Mutating a minibinder against FAD:protein FMN transferase

The target is FAD:protein FMN transferase from Priestia koreensis.

Target sequence: MSKLQAYTKSMLCMGTIISIKVIASPNSEKNVHNDLEKVSTIFRQVESIASRFSPDSEVMSLLEKNGKPARVSPFLFEMTRFALQIAEATDGVYDPTIGNQMEKSGFNRHYLTNRIQQTALSTSPTTYKDVILYPELGAIQLQKPLILDFGSIAKGFAVDVAVKALSFYEGVMIDAGGDVFVRGRNERRELWKVGIKHPIEKDRPLAVLNVTDVAICTSGSYERKSAHDTSFHHIQFPKGSSPNELISCTVVAPFGMMADSLSTASFLLGYKKAKKLLQELQVEGLFITPSLHIYKTDRMEAYVDEYKL

Starting binder: LILTEEEFGITEEDIDDTTDPFDLMEDIIEEDEDDSEEEQIVKILFFLYLFFKLWVQKIRKKR

Here is the predicted structure of the unmutated complex.
Amino acid sequence: MSKLQAYTKSMLCMGTIISIKVIASPNSEKNVHNDLEKVSTIFRQVESIASRFSPDSEVMSLLEKNGKPARVSPFLFEMTRFALQIAEATDGVYDPTIGNQMEKSGFNRHYLTNRIQQTALSTSPTTYKDVILYPELGAIQLQKPLILDFGSIAKGFAVDVAVKALSFYEGVMIDAGGDVFVRGRNERRELWKVGIKHPIEKDRPLAVLNVTDVAICTSGSYERKSAHDTSFHHIQFPKGSSPNELISCTVVAPFGMMADSLSTASFLLGYKKAKKLLQELQVEGLFITPSLHIYKTDRMEAYVDEYKL
Amino acid sequence: LILTEEEFGITEEDIDDTTDPFDLMEDIIEEDEDDSEEEQIVKILFFLYLFFKLWVQKIRKKR
Repeated sequence: MSKLQAYTKSMLCMGTIISIKVIASPNSEKNVHNDLEKVSTIFRQVESIASRFSPDSEVMSLLEKNGKPARVSPFLFEMTRFALQIAEATDGVYDPTIGNQMEKSGFNRHYLTNRIQQTALSTSPTTYKDVILYPELGAIQLQKPLILDFGSIAKGFAVDVAVKALSFYEGVMIDAGGDVFVRGRNERRELWKVGIKHPIEKDRPLAVLNVTDVAICTSGSYERKSAHDTSFHHIQFPKGSSPNELISCTVVAPFGMMADSLSTASFLLGYKKAKKLLQELQVEGLFITPSLHIYKTDRMEAYVDEYKL
Repeated sequence: LILTEEEFGITEEDIDDTTDPFDLMEDIIEEDEDDSEEEQIVKILFFLYLFFKLWVQKIRKKR
């Protein structure tokens, strides 16, 4: 049997470290490096379109359209369409129109330049229903001044595209700030071991999963706190508060966009409603309370290799 | 590039418990393509939207 090697590329993108690992024979090394460069470009392109932290981004340019329908890139159109679908599926508990609220609560610093983004918008309440799509034109209309937040979508999308582009290889692991997608097998031809981070002891996992062909995404209050008010964190209800029932929620789903968005939605919903939603969608989750009690969906145990309690 | 659900050809019946969703995506997108890199990416996005829509619809019909 020919030996397999791991090839890794890391980059800083979308406010986090993206680590991409490809498992291939040495004979494919040049192709792997070329494909890793193409994937890196995809991550940069998604950031340039979807980041509300960059005044030059396409999503921020929608504010200049003054409530008129505007033709947008296919990337922005489809990310918006998916975000609205998650909003509809959660009865608006997840809502992509919270970007202005996020800025005002202190989530307004660019991760590279440290510039503070302060966009002057009216404070009229918004919901996802204020975003109208024109699929026949590839156009988006903001019916009120609002900022779309893709913080729970853009990474998952970029990961899904990257995994598709790398699917020829023996294995792929992408780690986007602790959100993980795995495909195939590692360099020992074994399933992937993926740690779920401990919400308090940041240098050790709470649990290890033994998996492939899934995305594993975690939303937790401990990842980012507001500098303005420590009762806020980066995951907020549409009406401007942050949930406190859970300290983290991990979702296992077939795609990164699903796992990313559903982990955020689940964290907002709390354990009881999140378990109902995830089991209805036939995806699995693990929920941790502030007292470190663990709840799970019925089939989540099938993924768990061991707990590190 | 503007895609429609009819052109893509996925139905609720294509989404079942025995089919790996990623394999379904690869079968549909690969076979339909002599596309640019950007067109491939748009098809992936559209697939994810449509898959989730049909997944929810299929599950809610089982109630």

Every structure and every effect on binding described here is computed, not measured.

Q: Is the binder mutation M25H a predicted downgrade from the starting design, our initial reference?

A: Yes, a large downgrade. In the binder's first helix, M25 rests against target K164 and F255. With histidine, the binder can no longer be placed reliably, which may reflect a need for a more hydrophobic side chain here.

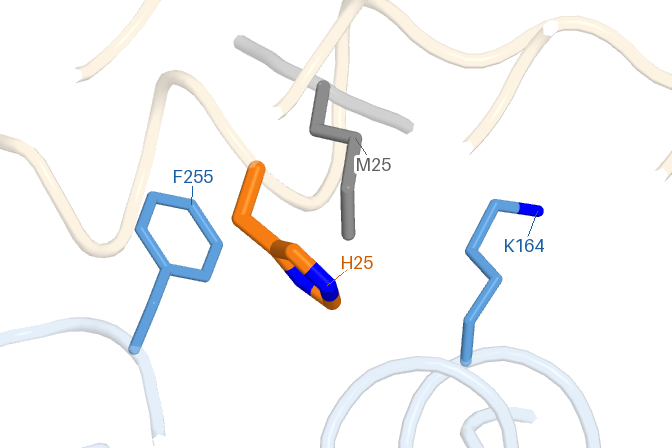
M25H laid onto the earlier pose, with the old side chain gray, the new one orange, and target K164 and F255 blue. Dashes in these pictures mark polar contacts in a single prediction; the text goes by what most predictions agree on, which may be fewer bonds.

Q: With L1E/M25Y/F52I/R63M, is predicted binding tightened or loosened?

A: Seemingly neither, so the reference stays. Binder Y25 still meets target F255, and binder I52 keeps target Q85, I86 and L281 while giving up F82 and M258. The binder's E1 and M63 make no lasting contact, so the salt bridge from R63 to target E280 looks dispensable.

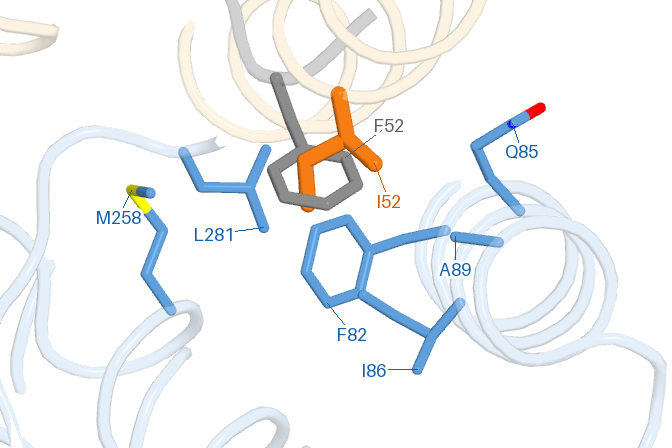
F52I among target F82, Q85, I86, A89, M258 and L281.

Q: Is modelled binding better after Y49W, or not?

A: Far better, and this design becomes the reference. In the binder's second helix, Y49 lies against target R81 and Q85. Tryptophan keeps both, reaches target F82 and hydrogen-bonds to Q85, so its broader ring and NH group probably suit this partly aromatic, partly polar patch. Binder D17 also gains a salt bridge to target R299.

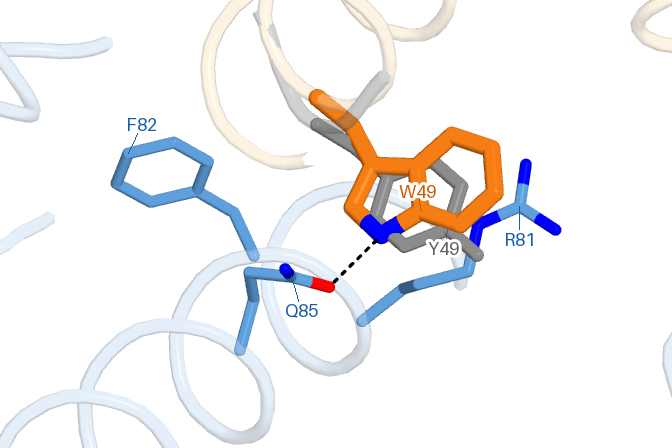
Y49W beside target R81, F82 and Q85.

Q: How does E26R rank against the reference in predicted binding?

A: Level with it, and the mutation is not kept. Binder E26 only grazes target K164 and S167, so there seems little to lose. The arginine sits near the like charge of target R183 at no evident cost.

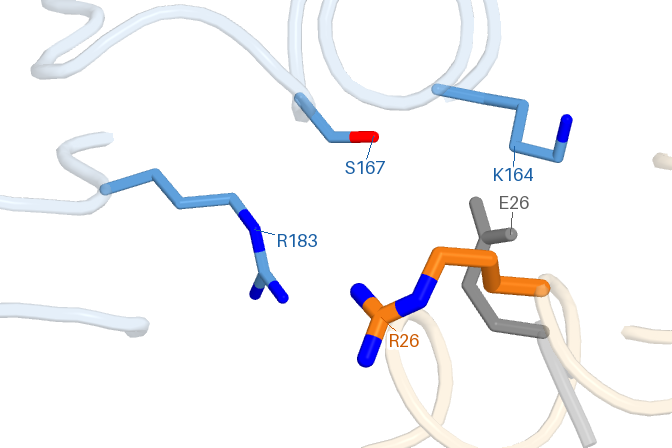
E26R near target K164, S167 and R183.

Q: Does F22Y/E26L/F46V/R63K weaken or strengthen computed binding?

A: It weakens it greatly, and the reference stands. Binder F22 nestles among target D160, V163, K164, F181 and F255, whereas tyrosine retains only K164. Binder V46 merely brushes target R81, and L26 and K63 lose contacts that were already faint. A poorly accommodated hydroxyl at binder position 22 is a plausible cause, but it is not tested alone.

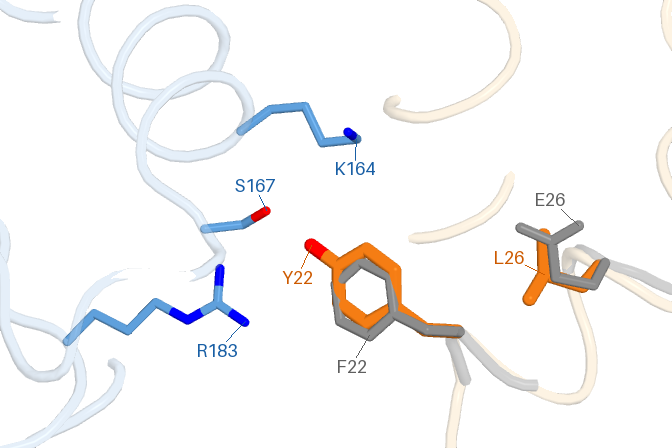
F22Y and E26L near target K164, S167 and R183, with the old binder laid onto the new pose.

Q: Should L48F be considered a predicted downgrade from the reference?

A: No, an upgrade, and it joins Y49W in the reference. Leucine and phenylalanine both touch target D160, F255 and M257, so the contacts alone do not explain the gain. The larger ring may fill the same space more fully.

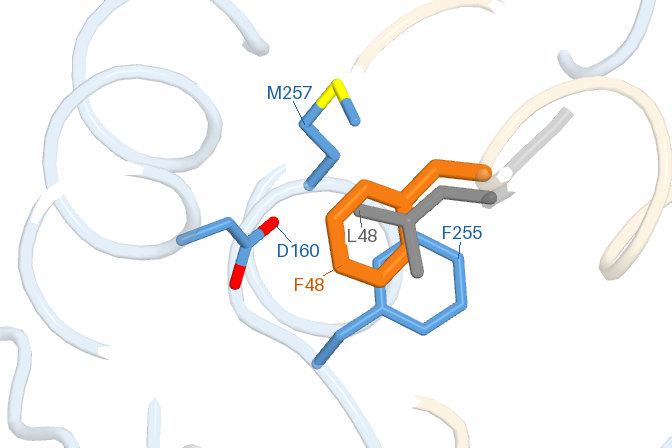
L48F against target D160, F255 and M257.

Q: With I2Y/I41V/F46Y/R63K, is binding expected to tighten or loosen?

A: To loosen, by the look of it, so these mutations are dropped. Binder V41 trades target F157 for V161, binder Y46 loses target E78, and binder Y2 shifts from target L137 to P135 and E136. Binder position 63 stays marginal. Poorer packing by the shorter valine could contribute, though the effects cannot be separated.

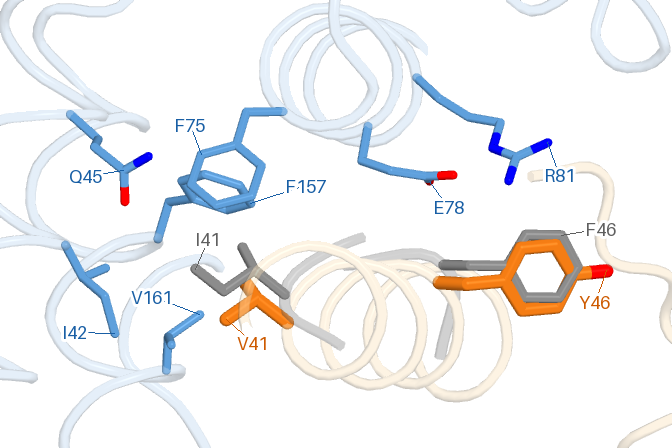
I41V and F46Y with target F75, E78, R81, F157 and V161.

Q: Is predicted binding better after R63N, or not?

A: Not better, just about unchanged, and the reference stays. The binder's terminal R63 hardly reaches target E280, and asparagine has no stable partner, which suggests that this position contributes little.

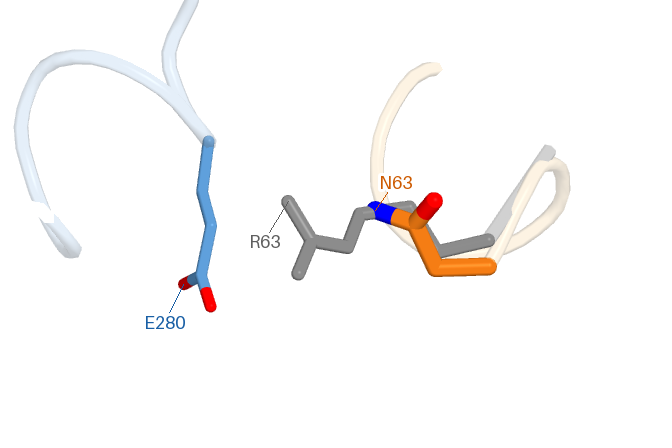
R63N near target E280.

Q: Where does W55I rank against the reference in modelled binding?

A: Far below it, so tryptophan stays. Binder W55 lies against target P254 and M258 and hydrogen-bonds to the backbone of target L281. Isoleucine cannot form that bond and only skims M258 and L281. The lost bulk and the lost bond probably both matter.

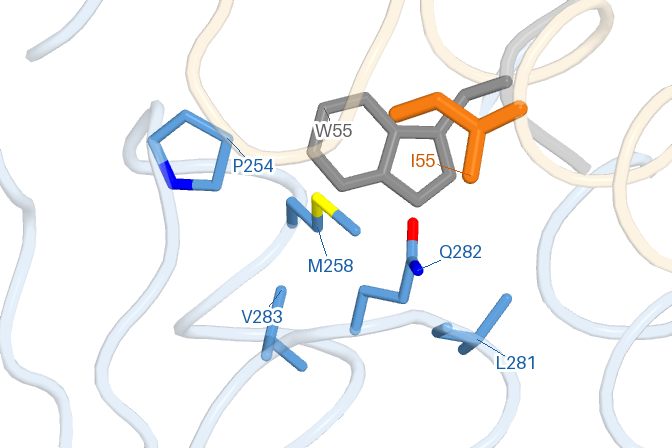
W55I beside target P254, M258, L281, Q282 and V283.

Q: Does M25E/E38Q/F51M/W55F weaken or strengthen predicted binding?

A: It weakens it sharply, and the design is discarded. In the reference, binder M25 touches target K164, binder F51 touches target F255, and binder E38 is peripheral. No trustworthy pose emerges to show new contacts. Placing a charge at binder position 25 and removing the hydrogen-bond donor at 55 are both reasonable suspects.

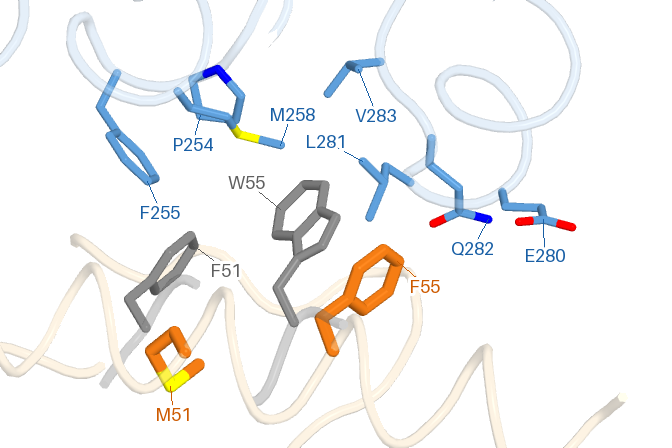
W55F and F51M with target P254, F255, M258 and L281.

Q: Should we count E26D/I41L/I59M/R63N as a downgrade in computed binding?

A: No, an upgrade, and all of these mutations enter the reference. Binder L41 keeps target F157 and exchanges F75 for V161, while binder I44 gains target F157 and binder V56 gains target L281. The binder's M59 has the same partners as before, and D26 and N63 remain on the fringe. Better hydrophobic packing along the second helix may explain the gain, but no single mutation can be credited.

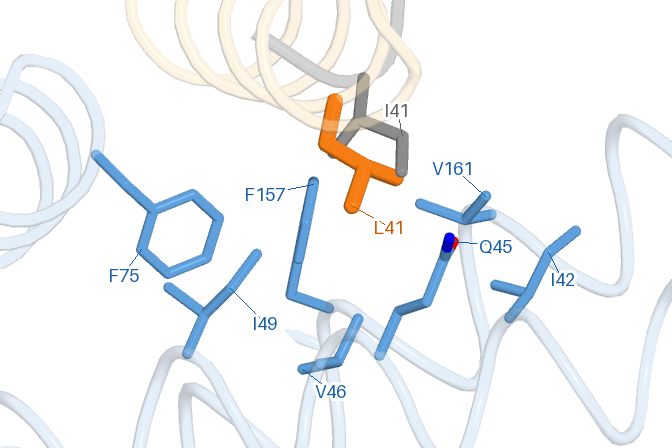
I41L among target I42, F75, F157 and V161.

Q: With D17L/E37R/F46W/R60P, is modelled binding tightened or loosened?

A: Loosened, it appears, and the reference holds. Binder L17 loses the salt bridge to target R299. Binder P60 loses both the bridge to target E280 and a hydrogen bond to the backbone of target A89, and proline may also disturb the helix. Binder W46 loses target R81, while binder R37 preserves the hydrogen bond to target Q45. Any of the losses could contribute.

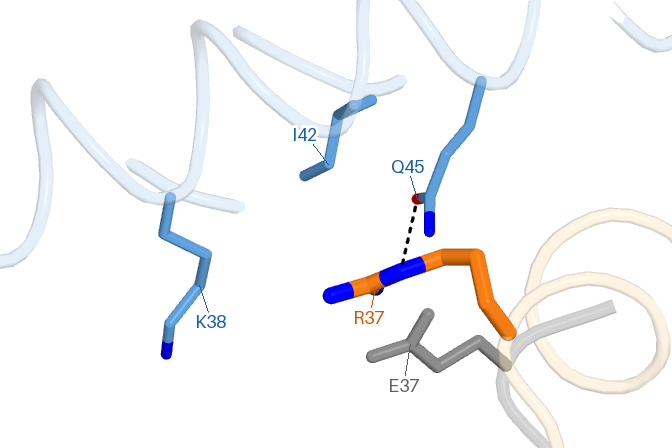
E37R near target K38, I42 and Q45.

Q: Is binding predicted to be better after D17E/D20N/D23E/F48L, or not?

A: Not better, but much the same, so nothing is carried forward. The binder's salt bridges to target R183 and R299 disappear, suggesting that they are not essential. Binder L48 keeps target D160 and F255 and swaps M257 for F157. Since L48F helps on its own, reversing it might be expected to hurt, and the contacts do not settle why this combination breaks even.

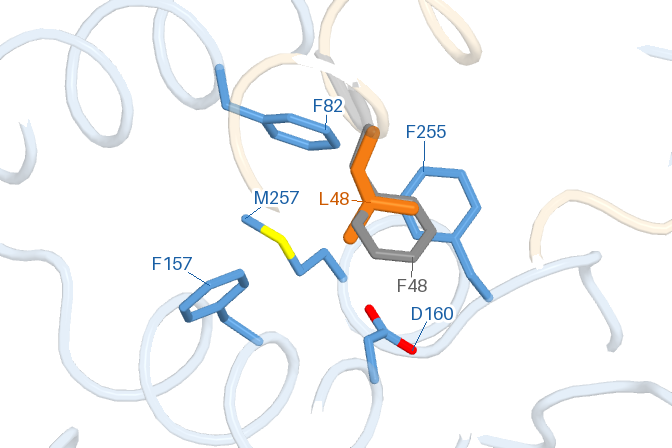
F48L with target F82, F157, D160, F255 and M257.

Q: How should D20N/E39D/V42T/W55Y be ranked in predicted binding?

A: Level with the reference, which is retained. Binder Y55 keeps target M258 and hydrogen-bonds to the backbones of target L281 and Q282, consistent with a preference for an aromatic donor here. Binder T42 keeps target P74 and F75 and adds E78. Binder N20 loses the bridge to target R183, and binder position 39 stays off the interface.

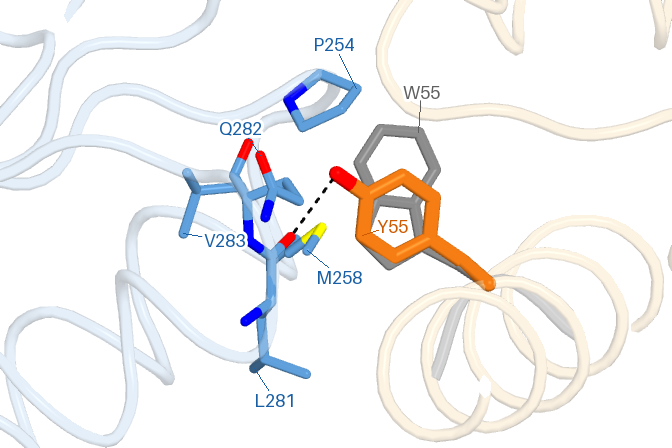
W55Y beside target P254, M258, L281, Q282 and V283.

Q: Is D20E/E31L/I44N/F51Y expected to weaken or strengthen binding?

A: To weaken it severely, so the design is set aside. In the reference, binder I44 sits against target F157, V161 and K164, binder F51 meets target F255, binder D20 pairs with target R183, and binder E31 has no regular partner. The mutant's pose is too uncertain to interpret. A polar asparagine facing a largely hydrophobic patch is a likely culprit, though unproven.

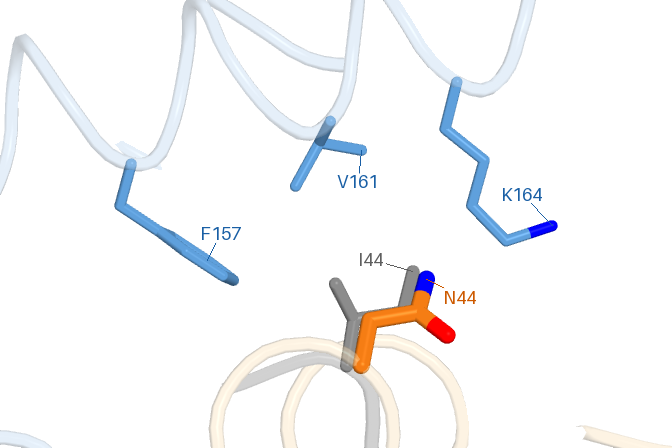
I44N laid onto the earlier pose, beside target F157, V161 and K164.

The best design overall carries E26D/I41L/L48F/Y49W/I59M/R63N. Its interface is confidently modelled, and it is predicted to bind far better than the start.

Final binder: LILTEEEFGITEEDIDDTTDPFDLMDDIIEEDEDDSEEEQLVKILFFFWLFFKLWVQKMRKKN

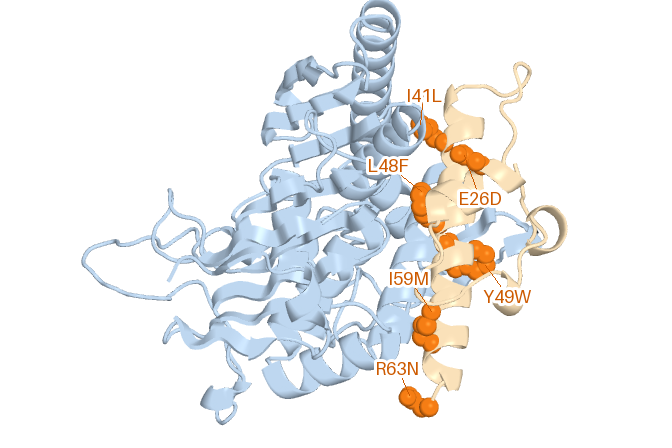
The final complex, with the target pale blue, the binder pale orange, and side chains that differ from the start as orange spheres.

Against this target, the predictions favor a binder whose second helix presents a broad hydrophobic face rich in aromatic rings. Single mutations support tryptophan at 49 against target R81, F82 and Q85, phenylalanine at 48 against target F255 and M257, and tryptophan at 55 bonding to the backbone of target L281. Tyrosine appears to be a workable substitute at 55. With less certainty, combined mutations point to leucine at 41 and isoleucine at 44 over target F157 and V161, and to phenylalanine at 22, in the first helix, against target V163, F181 and F255.

The predictions disfavor histidine at binder position 25 and isoleucine at 55. Glutamate at 25, tyrosine at 22, asparagine at 44 and proline at 60 also deserve caution, although each appears only alongside other mutations. Binder positions 26 and 63, and the acidic residues facing target R183, seem to leave the most freedom.